# Fitting a helical minibinder to an S24/S26 peptidase

A glycine lies in a loop of this target, with no side chain to shield its backbone from a partner. The target is an S24/S26 family peptidase from a Dehalococcoidia bacterium, possibly just one domain of it, and the binder has 66 residues. All structures and binding outcomes here are computed predictions, and none comes from an experiment.

Target sequence: MVREASAGIPPAAAPLLQRRVALRPTWLPVMGESMGRTIRGGSDVLVAAAEEPRFGEVWAFCNAAGVLVVHRFARCRQGAYYFQGDAHWPDPPVPRAWLVGRVLRVRSGGRERSLGGRDRLVGGLRLLLRRNARALARRLGLRRVRDSAMVFIHRR

Starting binder: RRRRSREEEEEEEEEAEEALEGLIAYIILIAILRRNPGSRELRELAERMRRKVLASIEKFNARLES

Predicted starting complex, target first:
């Protein structure tokens, strides 16, 4: 039986989404659990236009698998944008054309909260710690231990 | 290159807004379907909406060239 893997949000939708968020902040559903406790599955996020991602900010973007991803920005390198979910490993590089906007608020179970400066600071520190842990493990030749530790940390 | 009337600009803006509303509804449906992957009804609805949404996306993206 052929799976309908094309049944998703094509990256070609990004320009239309960019226009929408540029007109006004827009609530969009979260499609996974890769942000852990920061954004639980089943939440909605308020996405707004912003010029450039800054370290530790949470952004919405399209991916090749047809998913609208909500992850934390790590860096821009050679025109590609790098993100990582709080409970996930780093994403493949994301082209600028697929960026939709910055996540300002999270809504879950009728409760709403902002992702302010504290979230950015804590999330950014998490990114740095995880990056440094991977670099240290590589230097010590602990590549397999690193992979196991990442699975253990990821909860399920 | 052609001179556009005020009515033509309003029609284009309304068309874009309809495309956006359709796209947002489709995104919400996809999120629901991911939480209910066994629902044939939702899958069939998503396929119908996807065809309309893809047409709208293509039309909007073609205008970005101008």
């Amino acid at each position: 039986m052929v799976r309908e893997a094309s049944a998703g949000i094509p990256p070609a939708a990004a320009p239309l989404l960019q226009r929408r968020v540029a007109l006004r902040p827009t609530w969009l559903p979260v499609m996974g659990e890769s942000m852990g406790r920061t954004i639980r599955g089943g939440s909605d996020v308020l996405v707004a236009a912003a010029e450039e991602p800054r370290f530790g900010e949470v952004w919405a973007f399209c991916n090749a698998a047809g998913v609208l991803v909500v992850h934390r920005f790590a860096r821009c390198r050679q025109g590609a944008y790098y993100f990582q979910g709080d409970a996930h490993w780093p994403d493949p590089p994301v082209p600028r054309a697929w960026l939709v906007g910055r996540v300002l608020r999270v809504r879950s179970g009728g409760r709403e909260r902002s992702l302010g400066g504290r979230d950015r600071l804590v999330g950014g520190l998490r990114l740095l710690l995880r990056r440094n842990a991977r670099a240290l493990a590589r230097r010590l030749g602990l590549r397999r231990v690193r992979d196991s530790a990442m699975v253990f940390i990821h909860r399920r | 290159r052609r001179r556009r009337s005020r009515e033509e600009e309003e029609e284009e803006e309304e068309e874009a807004e309809e495309a956006l509303e359709g796209l947002i509804a489709y995104i919400i449906l996809i999120a629901i379907l991911r939480r209910n992957p066994g629902s044939r009804e939702l899958r069939e609805l998503a396929e119908r909406m996807r065809r309309k949404v893809l047409a709208s996306i293509e039309k909007f993206n073609a205008r970005l060239e101008s």

The glycine is target G8. Its loop leads into a helix bearing A12, A13, P15, L16, L17, R19 and R20, while P29 and M31 form a neighbouring patch. Two binder helices cover this site. Each trial makes one mutation in the best design so far.

## Along the target helix

Trial 1. What does N61->S do in the binder's second helix? Prediction: affinity falls sharply. N61 hydrogen-bonds to the backbone of target A12, whereas the serine variant has no reliable placement on the target. Serine is polar too, but probably too short to make that bond.

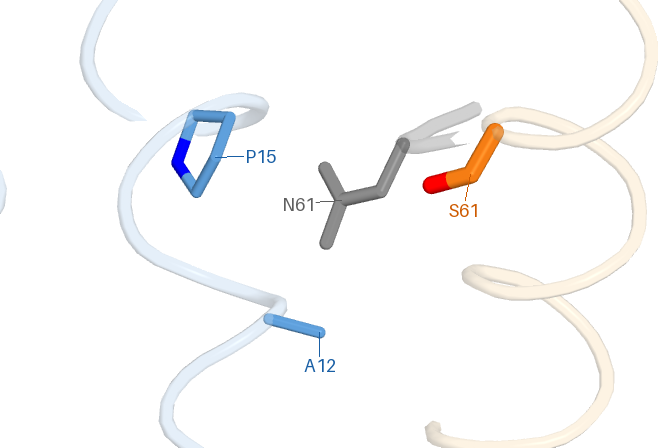
N61->S near target A12 and P15, with the old side chain gray, the new one orange and target residues blue. Dashes in these pictures mark polar contacts in a single prediction; some don't hold up in repeat predictions, and the text doesn't count them.

Trial 2. How does I24->T fare in the first helix? Prediction: the modelled interaction gets weaker. Isoleucine only grazes target L17, T26 and L28, and threonine only grazes R20. Other contacts shift, with binder L64 leaving target P15. Even a loosely held hydrophobic side chain may be useful here.

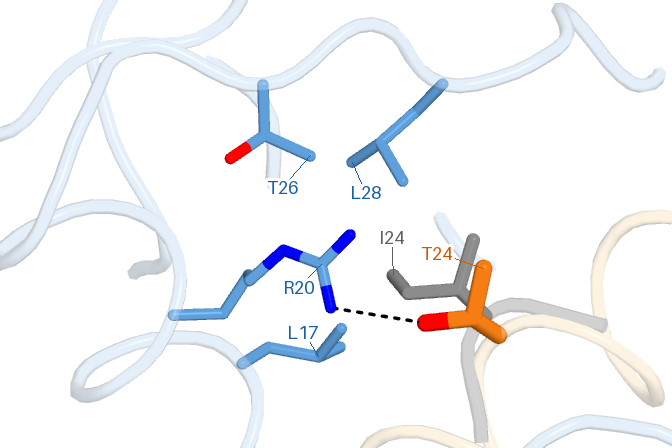
I24->T with target L17, R20, T26 and L28.

Trial 3. What follows from I57->V in the second helix? Prediction: affinity falls. Both residues rest against target A12 and A13, but farther off, binder R34 loses its hydrogen bond to the target M31 backbone. Valine, a carbon smaller, may fill the space over the alanines less well.

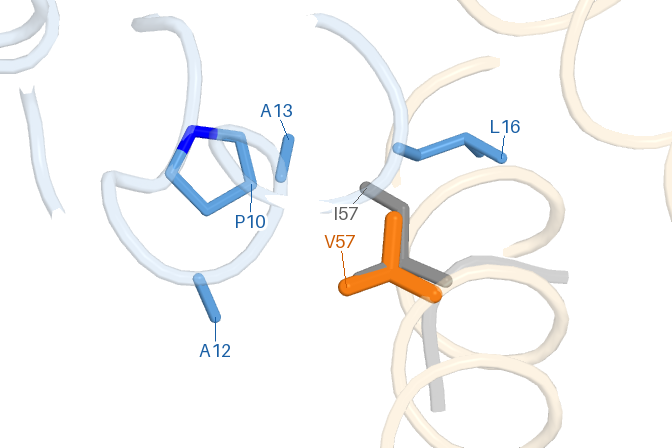
I57->V with target P10, A12, A13 and L16.

Trial 4. And I57->H at the same position? Prediction: this is expected to hurt badly. Isoleucine's fit against target A12 and A13 gives way to an uncertain binding arrangement. Taken with valine, the polar ring suggests that this spot is particular about both size and hydrophobic character.

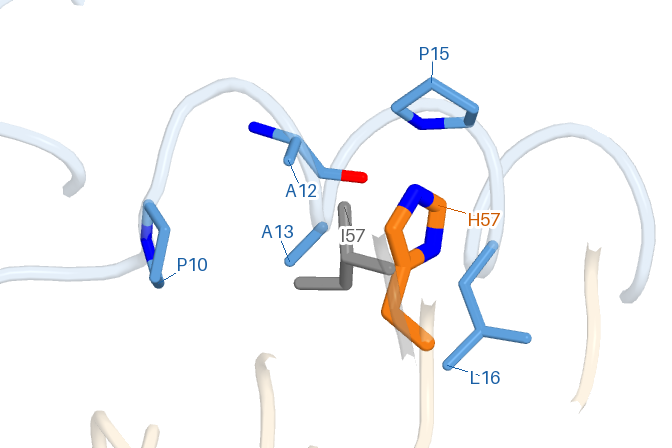
I57->H with target A12, A13 and L16.

Trial 5. What comes of A19->W in the first helix? Prediction: the modelled interaction gets much weaker. Alanine just brushes target L16, and with tryptophan the complex cannot be modelled with confidence. There is probably too little room for so large a ring.

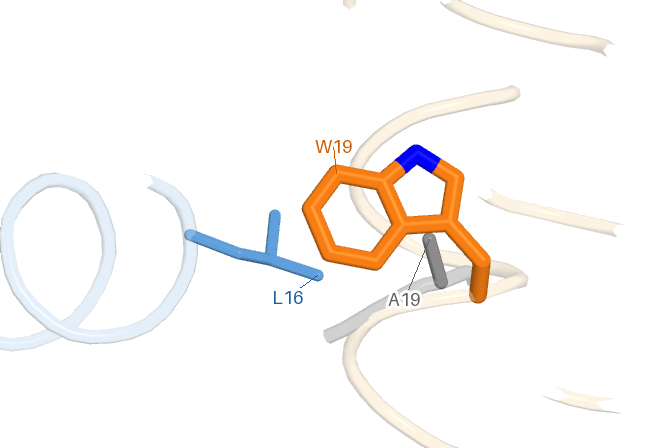
A19->W laid onto the earlier design's pose, beside target L16.

Trial 6. What is the effect of F60->Y in the second helix? Prediction: affinity rises, and the mutation is carried forward. Either ring lies against target P15, L16 and R19, though binder L64 now leaves P15. The added hydroxyl may suit the partly polar surroundings of R19, but no new bond accounts for the gain.

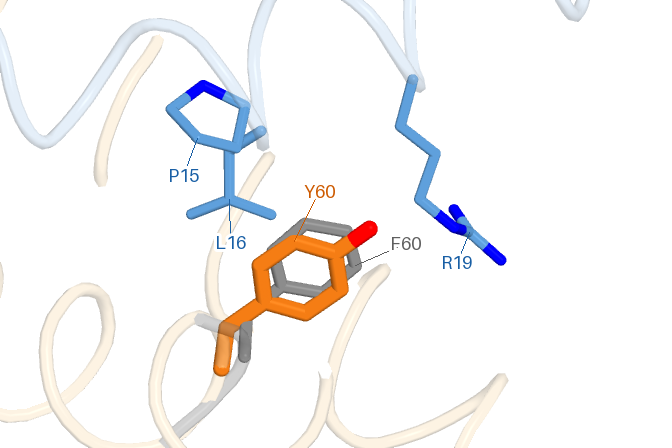
F60->Y with target P15, L16 and R19.

## The middle and edges of the site

Trial 7. Where does I27->V lead, in the first helix? Prediction: affinity drops steeply. Isoleucine joins target I9, L17 and P29, while valine meets V67 instead. Contacts rearrange around it, and binder Y26 loses its hydrogen bond to target G8. The longer side chain seems to set how the helix sits.

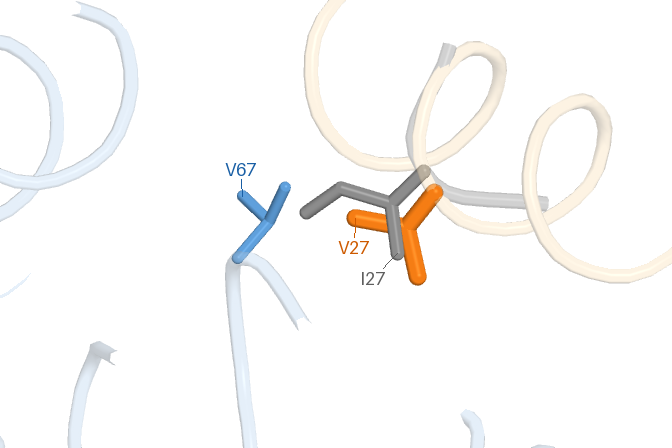
I27->V near target V67, with the old binder laid onto the new pose.

Trial 8. What about A16->T, earlier in that helix? Prediction: the modelled interaction gets stronger, so T16 joins Y60 in the best design so far. Alanine and threonine both lean on target R19. Threonine may cover more of the arginine's carbon chain while tolerating water, though the contacts leave the reason open.

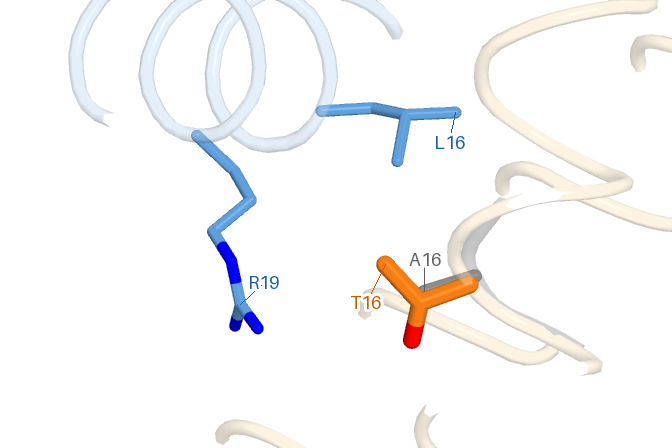
A16->T with target L16 and R19.

Trial 9. How does R35->M play out at the far end of the first helix? Prediction: it is expected to hurt. Arginine skims target V30 and G42, and methionine makes no lasting contact. Binder Y26 also slips from target G8, and I27 from target L17. A charged residue may suit this exposed edge better.

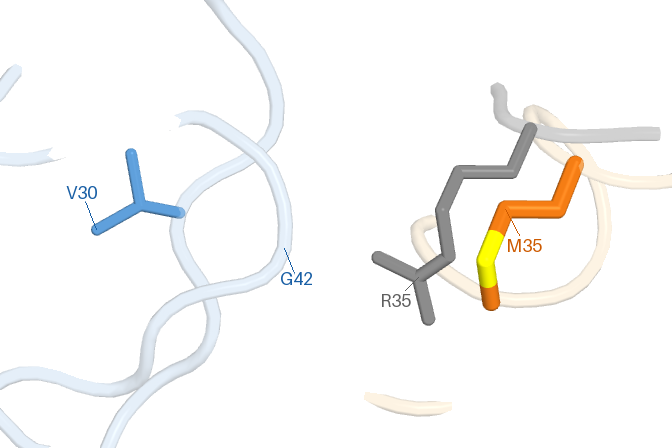
R35->M with target V30 and G42.

Trial 10. What happens with Y60->K? Prediction: affinity falls a long way. Tyrosine covers target P15, L16 and R19, but the lysine variant finds no dependable pose. Lysine lacks the flat face that phenylalanine and tyrosine share, and its positive charge may be repelled by R19.

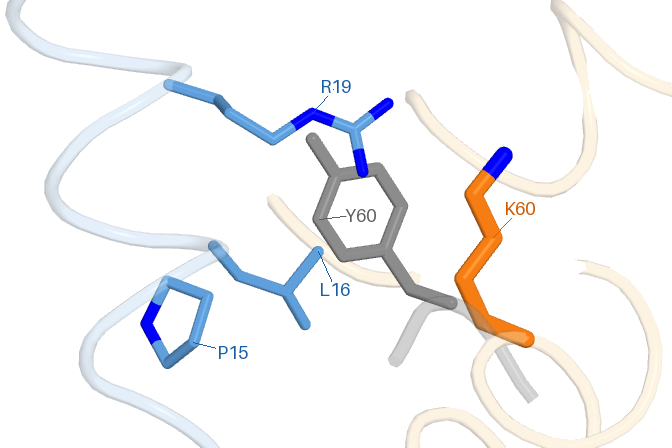
Y60->K with target P15, L16 and R19.

## Around the glycine loop and the methionine

Trial 11. What does I30->L change in the first helix? Prediction: affinity stays about level, and isoleucine is retained. The contact moves from target M31 to G8 and I9, while binder Y26 leaves target I9 and I27 leaves target L17. An aliphatic residue of equal size apparently trades one fit for another.

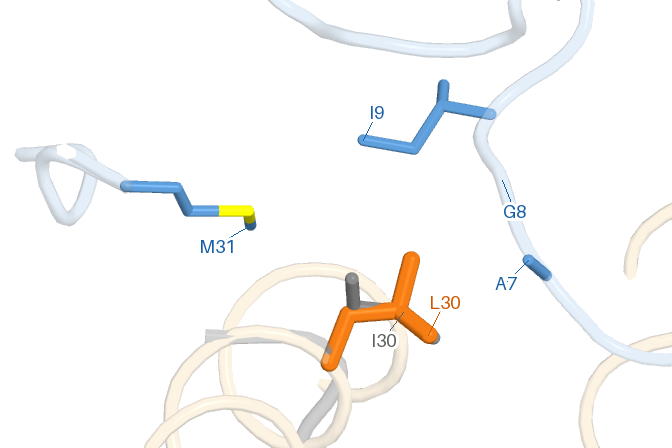
I30->L with target G8, I9 and M31.

Trial 12. How does the second helix respond to R50->Y? Prediction: the modelled interaction is essentially unchanged, and arginine stays. R50 touches target A7 and hydrogen-bonds to the G8 backbone. Tyrosine instead lies against S6 and P10, and binder L54 loses P10. The ring's packing may offset the missing bond.

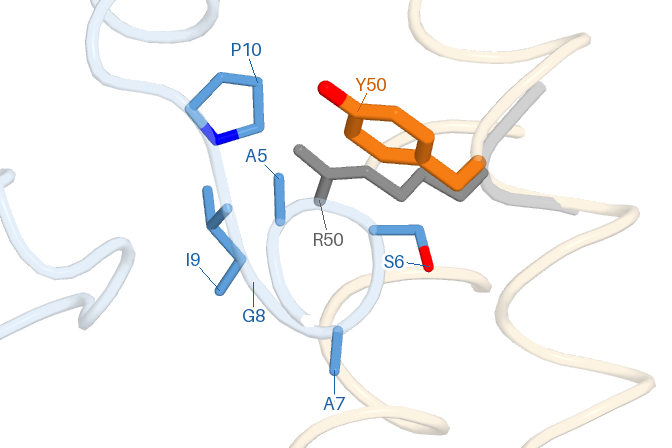
R50->Y with target S6, A7, G8 and P10.

Trial 13. What results from Y26->Q in the first helix? Prediction: affinity goes down. Tyrosine hydrogen-bonds to the backbone of target A7 and G8 and nestles against G8 and I9. Glutamine holds no steady contact, although binder L23 picks up target I9. The rigid ring probably supplies both packing and a well-placed hydroxyl.

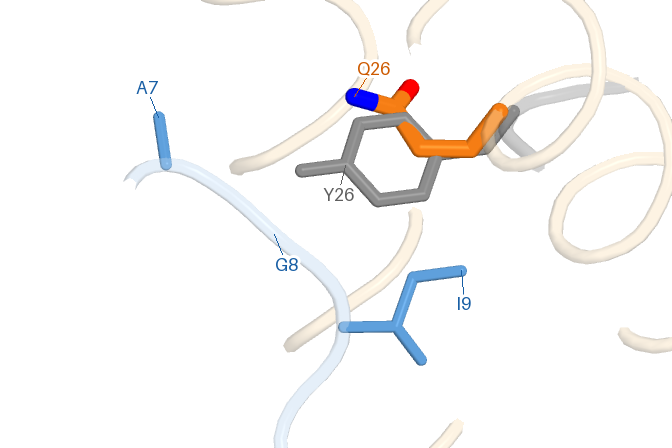
Y26->Q with target A7, G8 and I9.

Trial 14. And L54->M, in the second helix? Prediction: it is expected to make little difference, so leucine remains. Both side chains sit against target P10, whose ring seems to accept either hydrophobic shape.

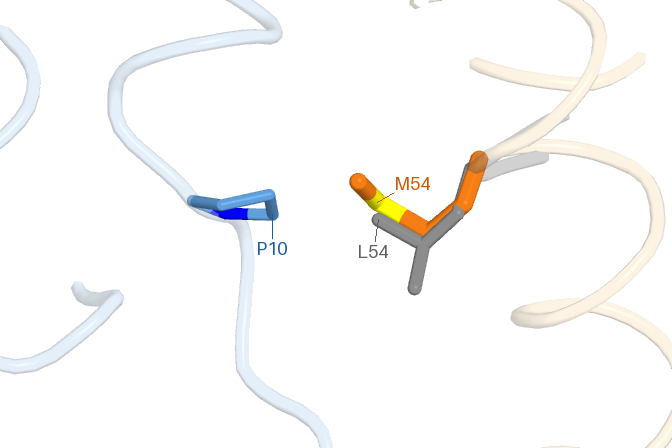
L54->M with target P10.

Trial 15. What does R34->K bring to the first helix? Prediction: affinity holds roughly steady, and arginine is kept. Each residue lies along target M31, suggesting that a long carbon chain serves in either form. Binder Y26 loses packing with target G8 and I9, and I28 with target P29, at no evident cost.

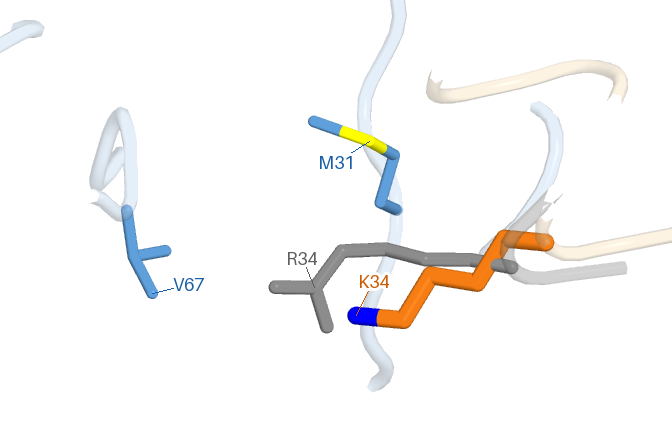
R34->K with target M31 and V67.

Trial 16. How does R50->L turn out? Prediction: the modelled interaction weakens. Arginine's contact with target A7 and bond to G8 give way to a faint touch on G8 and P10, though binder I30 gains A7. Leucine seems to offer neither arginine's hydrogen bonding nor tyrosine's broad face.

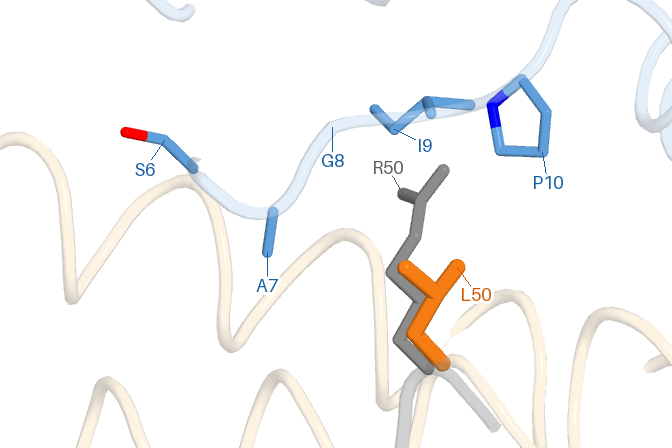
R50->L with target A7, G8 and P10.

## The first helix against the target's helix and loop

Trial 17. What follows from L20->T in the binder? Prediction: this is expected to help, and T20 is carried forward. Leucine meets target L16 and R20, while threonine keeps only R20, and binder A19 also leaves target L16. Lost contacts do not explain a gain, but a small polar residue may sit more comfortably beside the arginine.

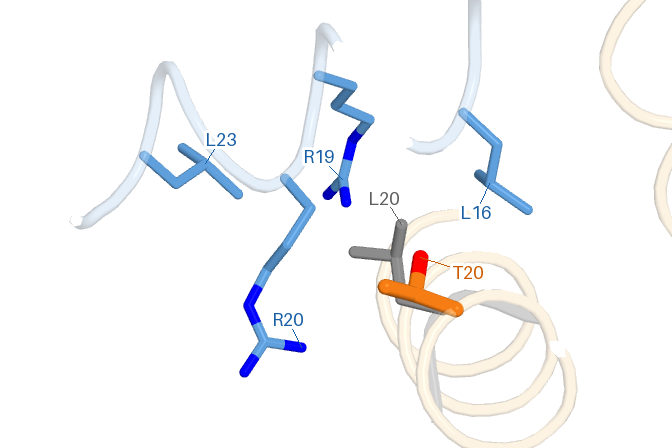
L20->T with target L16, R19 and R20.

Trial 18. What does I30->F do? Prediction: affinity falls heavily. Isoleucine fits against target I9 and M31, whereas phenylalanine leaves the binder's position uncertain. Since leucine is tolerated, the ring is probably too bulky or rigid for this gap.

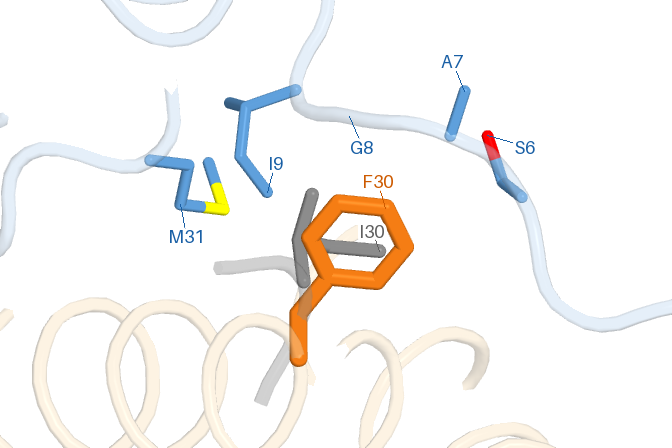
I30->F with target G8, I9 and M31.

## What the target wants

The best design overall carries F60->Y, A16->T and L20->T. Its predicted binding is much stronger than the starting design's, and its interface is modelled with confidence.

Final binder: RRRRSREEEEEEEEETEEATEGLIAYIILIAILRRNPGSRELRELAERMRRKVLASIEKYNARLES

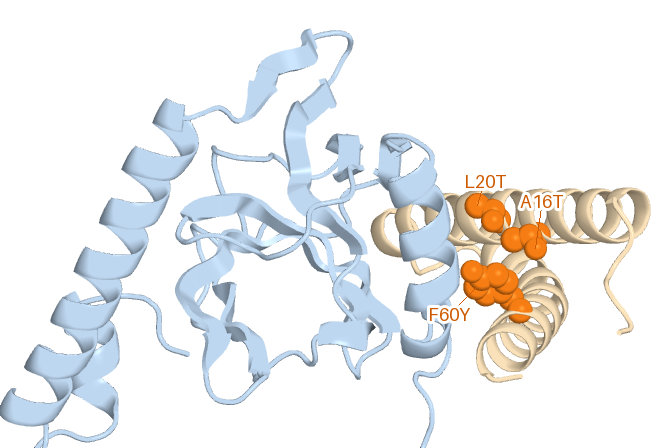
The final complex, with the target pale blue, the binder pale orange and side chains that differ from the start as orange spheres.

The predictions favor a closely fitted hydrophobic centre, with binder I27 against target I9, L17 and P29, and binder I57 over target A12 and A13. Binder position 30 takes isoleucine or leucine, 54 takes leucine or methionine, and 24 does better as isoleucine than threonine.

Around that centre, they favor side chains that reach the target's backbone: Y26 and R50 at G8, and N61 at A12. Tyrosine can stand in at 50, and lysine for R34 beside target M31. Near target R19 and R20, the preferred binder residues are tyrosine at 60 and threonine at 16 and 20. Binder E13, E17 and E21 form modelled salt bridges with target R19, R24 and R20 respectively, though no trial tests them.

The predictions argue against shortening binder residues 27, 57 or 61, putting large rings at 19 or 30, and placing histidine at 57 or lysine at 60. They also disfavor glutamine at 26, methionine at 35 and leucine at 50.